Designing a minibinder against a CdiA tRNA nuclease domain

A glutamine stands partway along a helix of the target, with hydrophobic neighbours and a strand close by. The protein is the tRNA nuclease CdiA C-terminal domain-containing protein of a Candidatus Saccharibacteria bacterium. Every structure and binding outcome here was computed, not measured.

Target sequence: MKNVSSLQVIIPSNINPLPERHEVSAAQIMASFFRSDVEFVVRDTYKSPDLKIGDDFWEIKSPTGMGKRNIERQLQLAMKQSSNIILDARRSKIHISKVRSQLSYQAALTKGLRRLVLITKTGKVEVIK

Starting binder, 63 residues: MSEEERHRLRREAQVRALLLAASEELAAAPDPDGAPYPGRLRLVSSGPDYFRFDLEEELAELQ

Computed backbone of the complex, before any changes:
Amino acid sequence: MKNVSSLQVIIPSNINPLPERHEVSAAQIMASFFRSDVEFVVRDTYKSPDLKIGDDFWEIKSPTGMGKRNIERQLQLAMKQSSNIILDARRSKIHISKVRSQLSYQAALTKGLRRLVLITKTGKVEVIK
Amino acid sequence: MSEEERHRLRREAQVRALLLAASEELAAAPDPDGAPYPGRLRLVSSGPDYFRFDLEEELAELQ
Repeated sequence: MKNVSSLQVIIPSNINPLPERHEVSAAQIMASFFRSDVEFVVRDTYKSPDLKIGDDFWEIKSPTGMGKRNIERQLQLAMKQSSNIILDARRSKIHISKVRSQLSYQAALTKGLRRLVLITKTGKVEVIK
Repeated sequence: MSEEERHRLRREAQVRALLLAASEELAAAPDPDGAPYPGRLRLVSSGPDYFRFDLEEELAELQ
């Protein structure tokens, strides 16, 4: 490789609780997608975002439910913690086409949302906003 | 061994277990988009403040 730089996933030693396994794998996916270091953020409050990527803070939501309003509610909760949101659908029971539809719809309606990415069932990253 | 050192060793063991679980989750993905980069996280630095895991070195090995 011509210009080797190491990409890192960084976990602060004082983080408590430790991230879930699906959060660590999401961070790895995001580091690959953005070609950037990804650092977990130590919670100072309940409203602290999950990740720092470059100068931006991101919130991860990894829904497991099947209700149509589940995606909407997860986005609303995430907005309390960051305007940059990763929706990880790898554990969702909702068909990916419906997840994508709902996210596109909510992105159009949600003022203050800056960036929204979807991790699909196969781990592919799709930019919604 | 001090209590501080014992605590640090326990946390390091937890982080190593977490990395294994995350790597297994990625390896279980059915089709990682045909192109990628199923990199692996490897602990490269452990200290009082951070655990750092190199992703790009694993990618280079896979190529």

Substitutions always refer to the binder. Each mutant was built on the current lead and compared with it.

1. P32H/F51M changed a loop and the second strand of the starting binder, which had no reliable docking position and hence no assignable contacts. The way I see it, the pair was a predicted gain for binding, and it became the lead. H32 rested against target T122, and the M51 backbone hydrogen-bonded to that of target I11. Either substitution might have settled the pose.

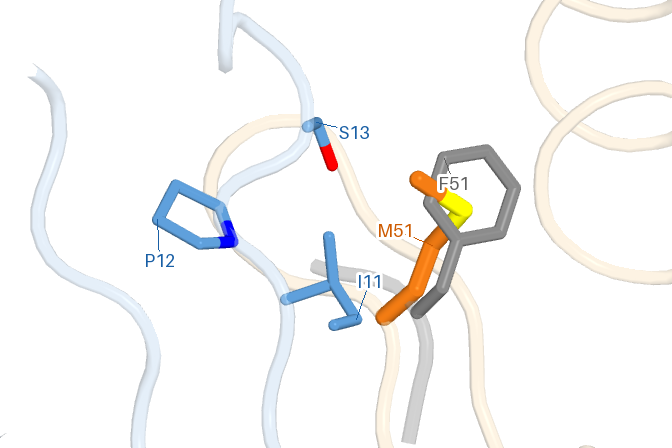
F51M beside target I11, P12 and S13, with the old side chain gray, the new one orange and target residues blue. Here and below, any dashes link polar atoms that lie close in one sampled model; the description keeps to bonds found in a majority of the models.

2. L18F/P38Y replaced a first-helix leucine lying against target P19, R21 and V24, and a loop proline against target Q28. In this binder, the pair sharply reduced predicted binding. The mutant no longer docked convincingly. Perhaps an aromatic ring was too bulky at one or both sites.

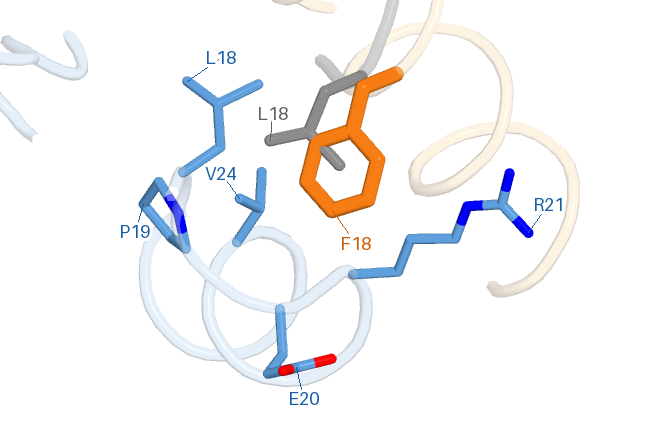
L18F with target L18, P19, R21 and V24.

3. D49E/M51I altered residues whose backbones bonded to target S13 and I11, respectively. The modelled complex was likely looser than with the current lead. Both bonds survived, but binder V15 lost target I11 and H32 lost target T122, despite new first-helix contacts. Branched isoleucine may have fitted less well than flexible methionine, though this mutant could not separate the substitutions.

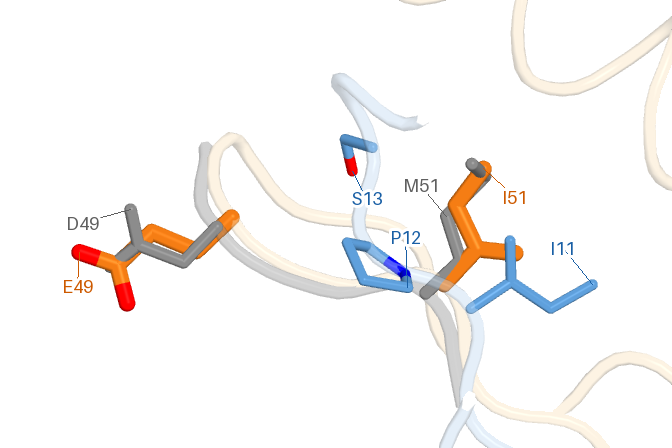
M51I and D49E near target I11, P12 and S13.

4. G47N/M51I/R52S changed the backbone partners of target S13 and I11, plus an arginine that hydrogen-bonded to target Q8 and lay across Q8 and I10. I read the trio as a predicted loss. The pose shifted, and none of the new residues kept a lasting hold on the target, suggesting that the strand pairing had been disturbed.

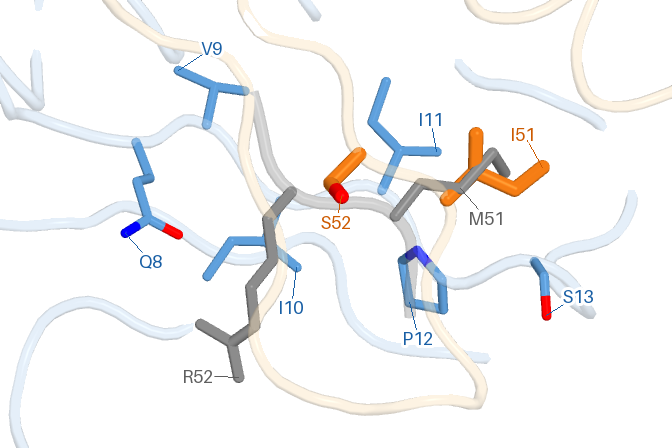
M51I and R52S along target Q8 to S13.

5. A29E put a charge on a loop residue that had no persistent contact with the target. In this binder, it boosted predicted binding and was carried forward. E29 also stayed clear, while binder A22 picked up target R21. The contacts did not really explain the gain.

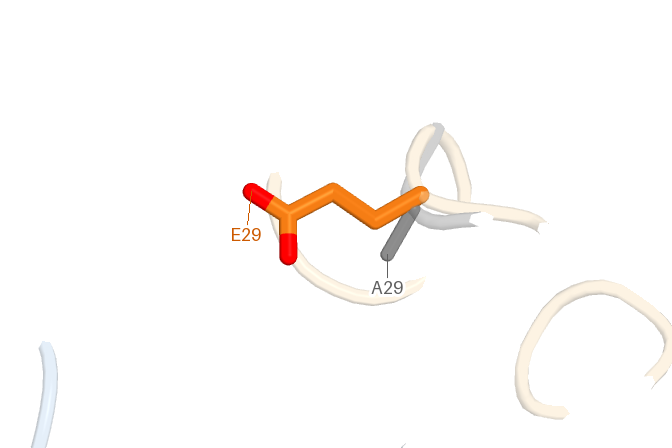
A29E, with no target residue close enough to draw.

6. M51I/D54V/E57P changed the backbone partner of target I11, an aspartate touching target S6 and hydrogen-bonded to Q8, and a glutamate that bonded to target S32 and formed a salt bridge with R35. The predicted complex was likely much looser than with the current lead. I51 kept its backbone bond, but V54 and P57 merely leaned on target Q8 and S5. Lost polar bonds may have contributed, although M51I had now featured in several setbacks.

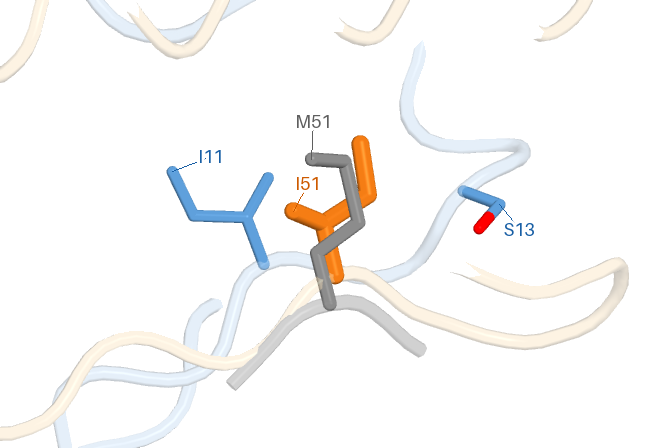
M51I near target I11 and S13.

7. L19V shortened a first-helix side chain that touched target I11 and V24. To my eye this was a predicted gain, and it became the lead. V19 retained only target V24, and binder E25 lost its salt bridge to target R21. Fewer contacts hardly explained an improvement, but a smaller side chain may have let the helix sit more comfortably.

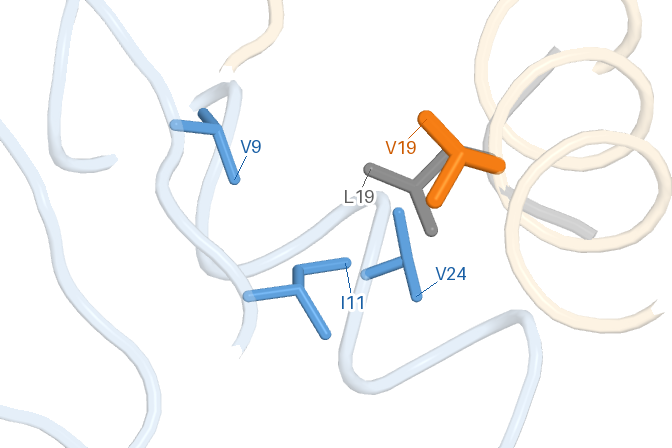
L19V among target V9, I11 and V24.

8. Q14E/D49E altered a glutamine resting on target L18 and the backbone partner of target S13. In this binder, the pair did not appreciably alter predicted binding, so the lead stood. E14 only grazed target L18, E49 kept its bond, and binder E25 regained target R21. Neither original side chain appeared critical.

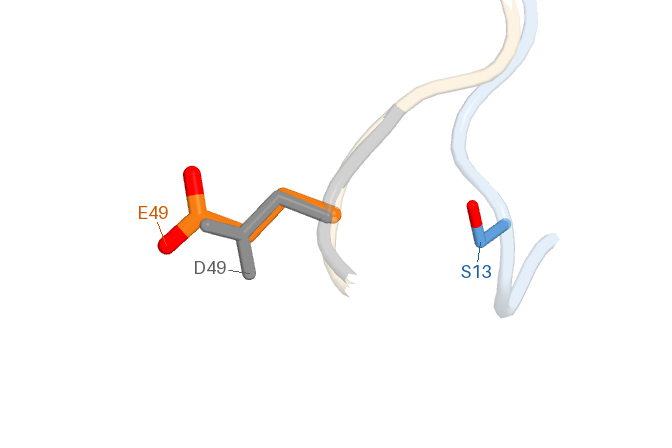
D49E beside target S13.

9. E57P, now alone, removed the glutamate bonded to target S32 and R35. The modelled complex was likely no different from the current lead, which was retained. P57 made no lasting contact, so those attractive-looking bonds seemed dispensable, perhaps because water competes well for exposed polar groups.

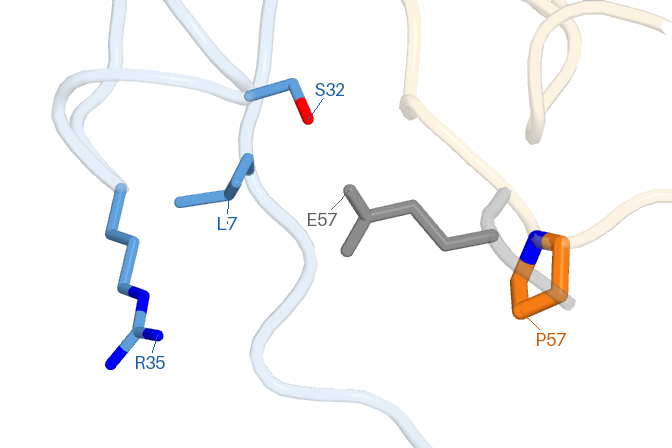
E57P near target L7, S32 and R35.

10. V15W/A35W enlarged a helix residue touching target I11 and a loop residue touching target K124. As I see it, this was a large predicted loss. W15 spread over target I11, I15, L18 and P19, while W35 disengaged. Binder V19, S23 and Y50 lost target V24, Q28 and E39, respectively. The added bulk probably pried the surfaces apart, though either tryptophan could have been responsible.

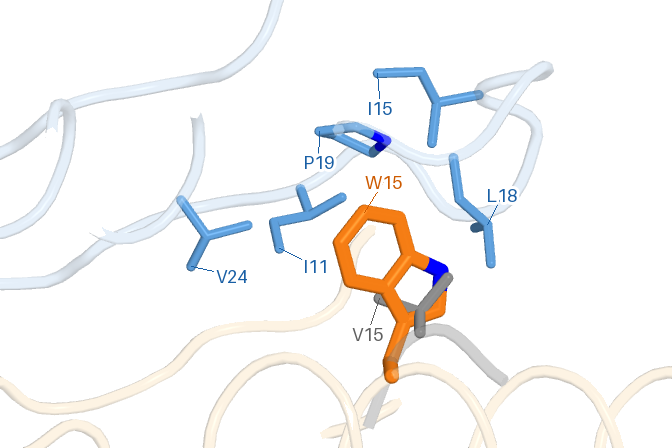
V15W with target I11, I15, L18, P19 and V24.

11. D49E, by itself, lengthened the loop residue whose backbone bonded to target S13. It left predicted binding essentially unchanged and was not kept. The bond persisted, as one would expect of a main-chain interaction, and binder E25 again reached target R21. This pointed to M51I as the likelier cause of mutant 3's loss.

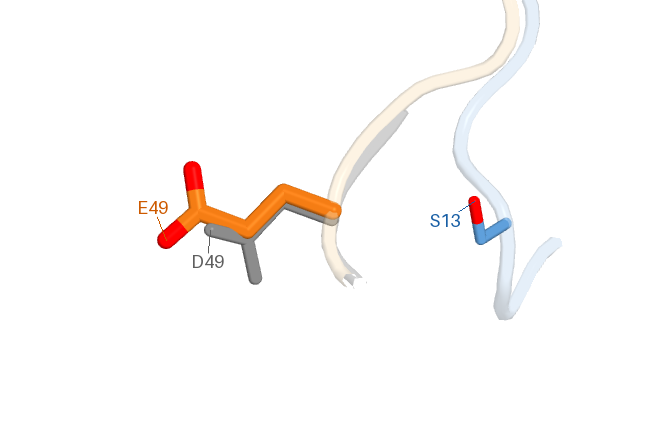
D49E next to target S13.

12. A22Q/D49Q/E57W replaced an alanine against target R21 and V24, the backbone partner of target S13, and the glutamate bonded to target S32 and R35. The computed complex was likely far looser than with the current lead. Q22 touched target V24 and S25, Q49 kept its bond, and W57 lay against target S32. Since positions 49 and 57 had tolerated other changes, I suspected crowding at 22, without excluding the tryptophan.

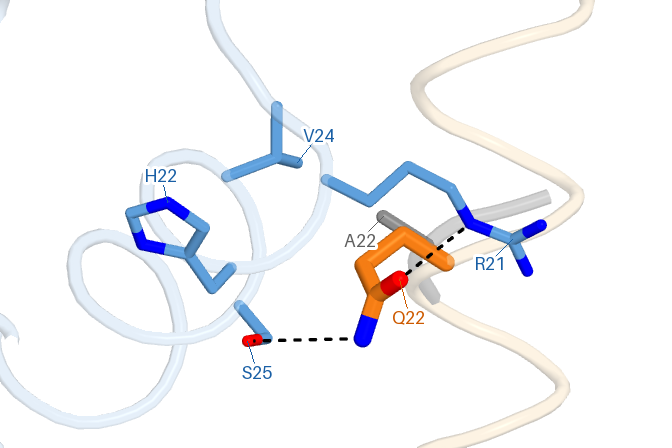
A22Q facing target R21, V24 and S25.

13. A22M changed only that alanine against target R21 and V24. The way I see it, this was a predicted loss. M22 contacted target V24 and S25, while binder L18, V19 and S23 lost target P19, V24 and Q28, respectively. Gains at binder E25 and M51 did not compensate. As with glutamine, a long side chain seemed to wedge the helix away.

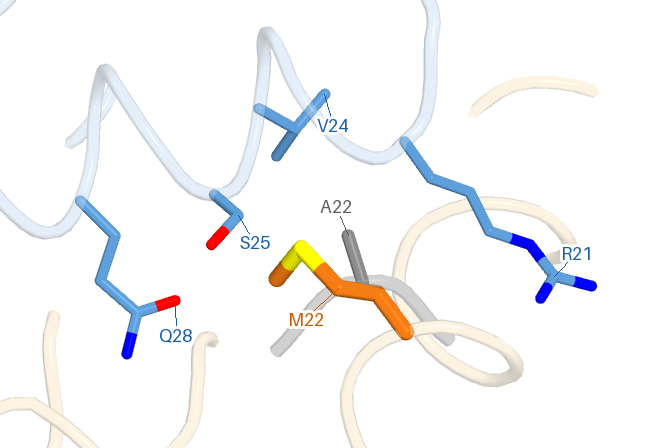
A22M facing target R21, V24, S25 and Q28.

14. R52L removed the arginine that bonded to target Q8 and covered Q8 and I10. In this binder, it cut predicted binding drastically, and no dependable pose remained. Arginine offers both a long aliphatic stem and a hydrogen-bonding tip, and leucine presumably could not do both jobs.

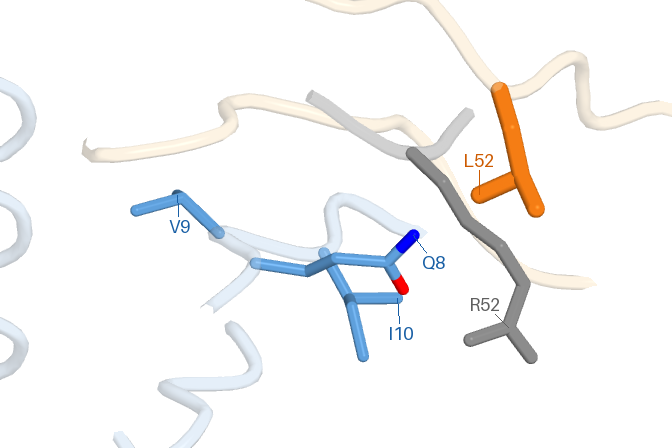
R52L, laid onto the earlier design's pose, with target Q8, V9 and I10.

15. L41F/R52L paired that substitution with one at a first-strand leucine touching target V9 and Q28. The modelled complex was likely looser than with the current lead. It did dock, with F41 reaching target Q8 as well as V9 and Q28, and L52 touching only target I10. Binder G39 and L55 both lost target Q28. Phenylalanine apparently made up for part of the arginine's absence.

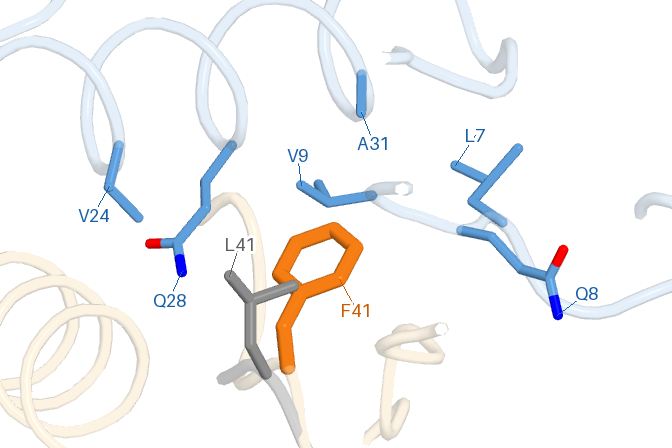
L41F among target Q8, V9, V24 and Q28.

16. A13R/S23N/D54V changed an alanine clear of the interface, a serine hydrogen-bonded to target Q28, and an aspartate bonded to target S6 and Q8. I read this as a predicted gain, and it became the lead. R13 stayed unengaged, N23 kept the Q28 bond, and V54 brushed target S6, L7 and Q8. Binder A21, A22 and E25 gained contacts with target R21 or S25, while binder L18 and V19 left target V24. The helix may have seated better, or valine may have favored the strand, but no substitution could be credited alone.

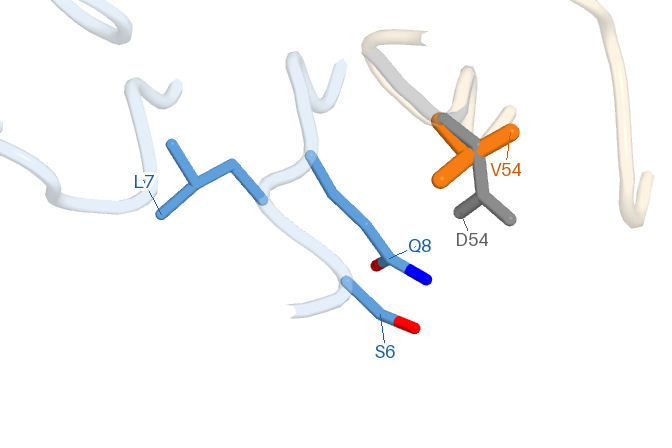
D54V alongside target S6, L7 and Q8.

17. E61Q neutralized a second-helix residue that made no regular target contact. In this binder, it did not alter predicted binding, and the lead stayed. Q61 was equally detached, although binder E57 now touched target V4. Charge here seemed unimportant.

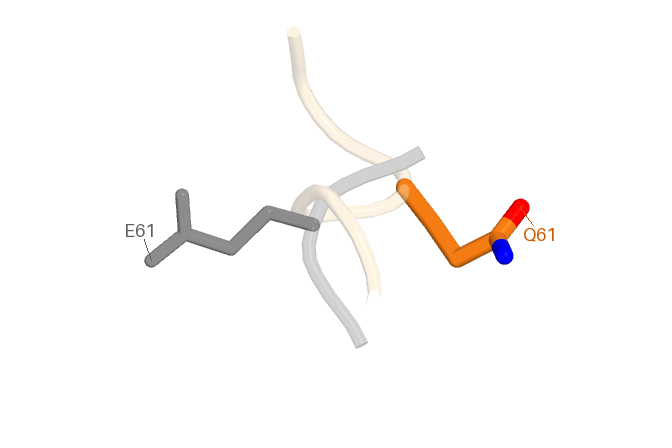
E61Q, with the old binder laid onto the new pose and no target residue near enough to draw.

18. D33R/L55I/E58R reversed two charges away from the contact surface and changed a leucine that paired with the backbone of target L7 and nestled against L7, A31 and S32. The predicted complex was likely looser than with the current lead. Neither arginine engaged. I55 kept the backbone bond but traded target A31 and S32 for V4 and Q28. Binder N23 lost target Q28, and E25 lost its salt bridges to target R21 and R90. Either the branching or the added positive charge could have been responsible.

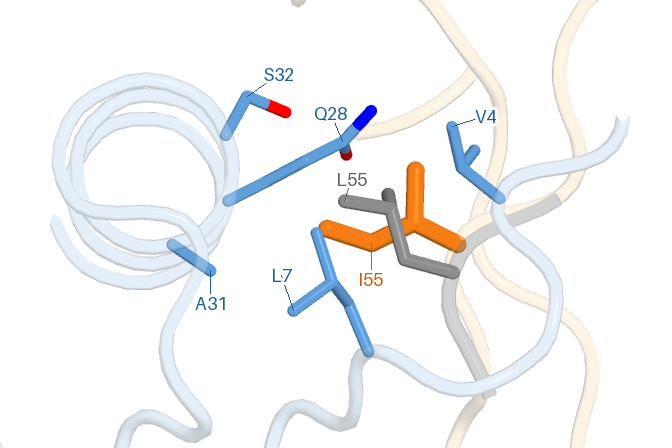
L55I among target V4, L7, Q28, A31 and S32.

The best design overall was mutant 16, carrying A13R/L19V/S23N/A29E/P32H/F51M/D54V. It had a confidently modelled interface and far better predicted binding than the start.

Final binder: MSEEERHRLRRERQVRALVLAANEELAAEPDHDGAPYPGRLRLVSSGPDYMRFVLEEELAELQ

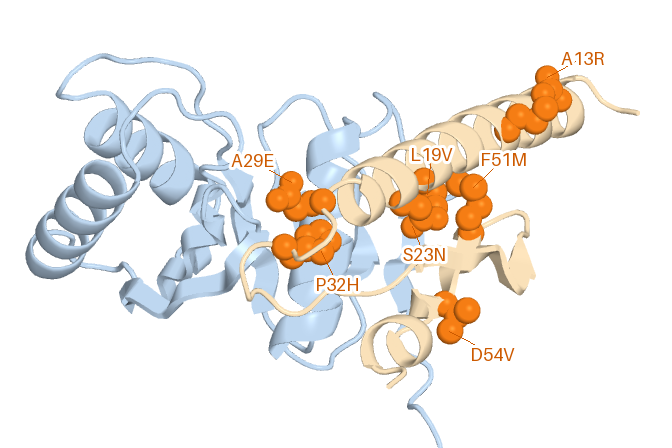
The final complex, with the target pale blue, the binder pale orange and side chains that differ from the start as orange spheres.

For this target, the predictions favored a strand paired along its edge and a helix laid against its helix. Binder residues 49, 51, 53 and 55 supplied backbone bonds to target S13, I11, V9 and L7. Among side chains, the clearest preference was for arginine at binder 52, spanning target Q8 and I10. Methionine at 51 and leucine at 55 looked safer than isoleucine, though neither substitution was tested alone.

On the binder's helix, the models favored alanine at 22, valine at 19, and moderate hydrophobic side chains at 15 and 18. Target Q28 was met by a small polar side chain at binder 23, the G39 backbone, and L26, P38 and L41. Binder E25 complemented target R21 and R90, although the R21 bridge did not track the outcomes, and binder 49, 57 and 61 tolerated some change. The main things to avoid, by these predictions, were losing binder R52 and forcing bulk onto the helix's contact face.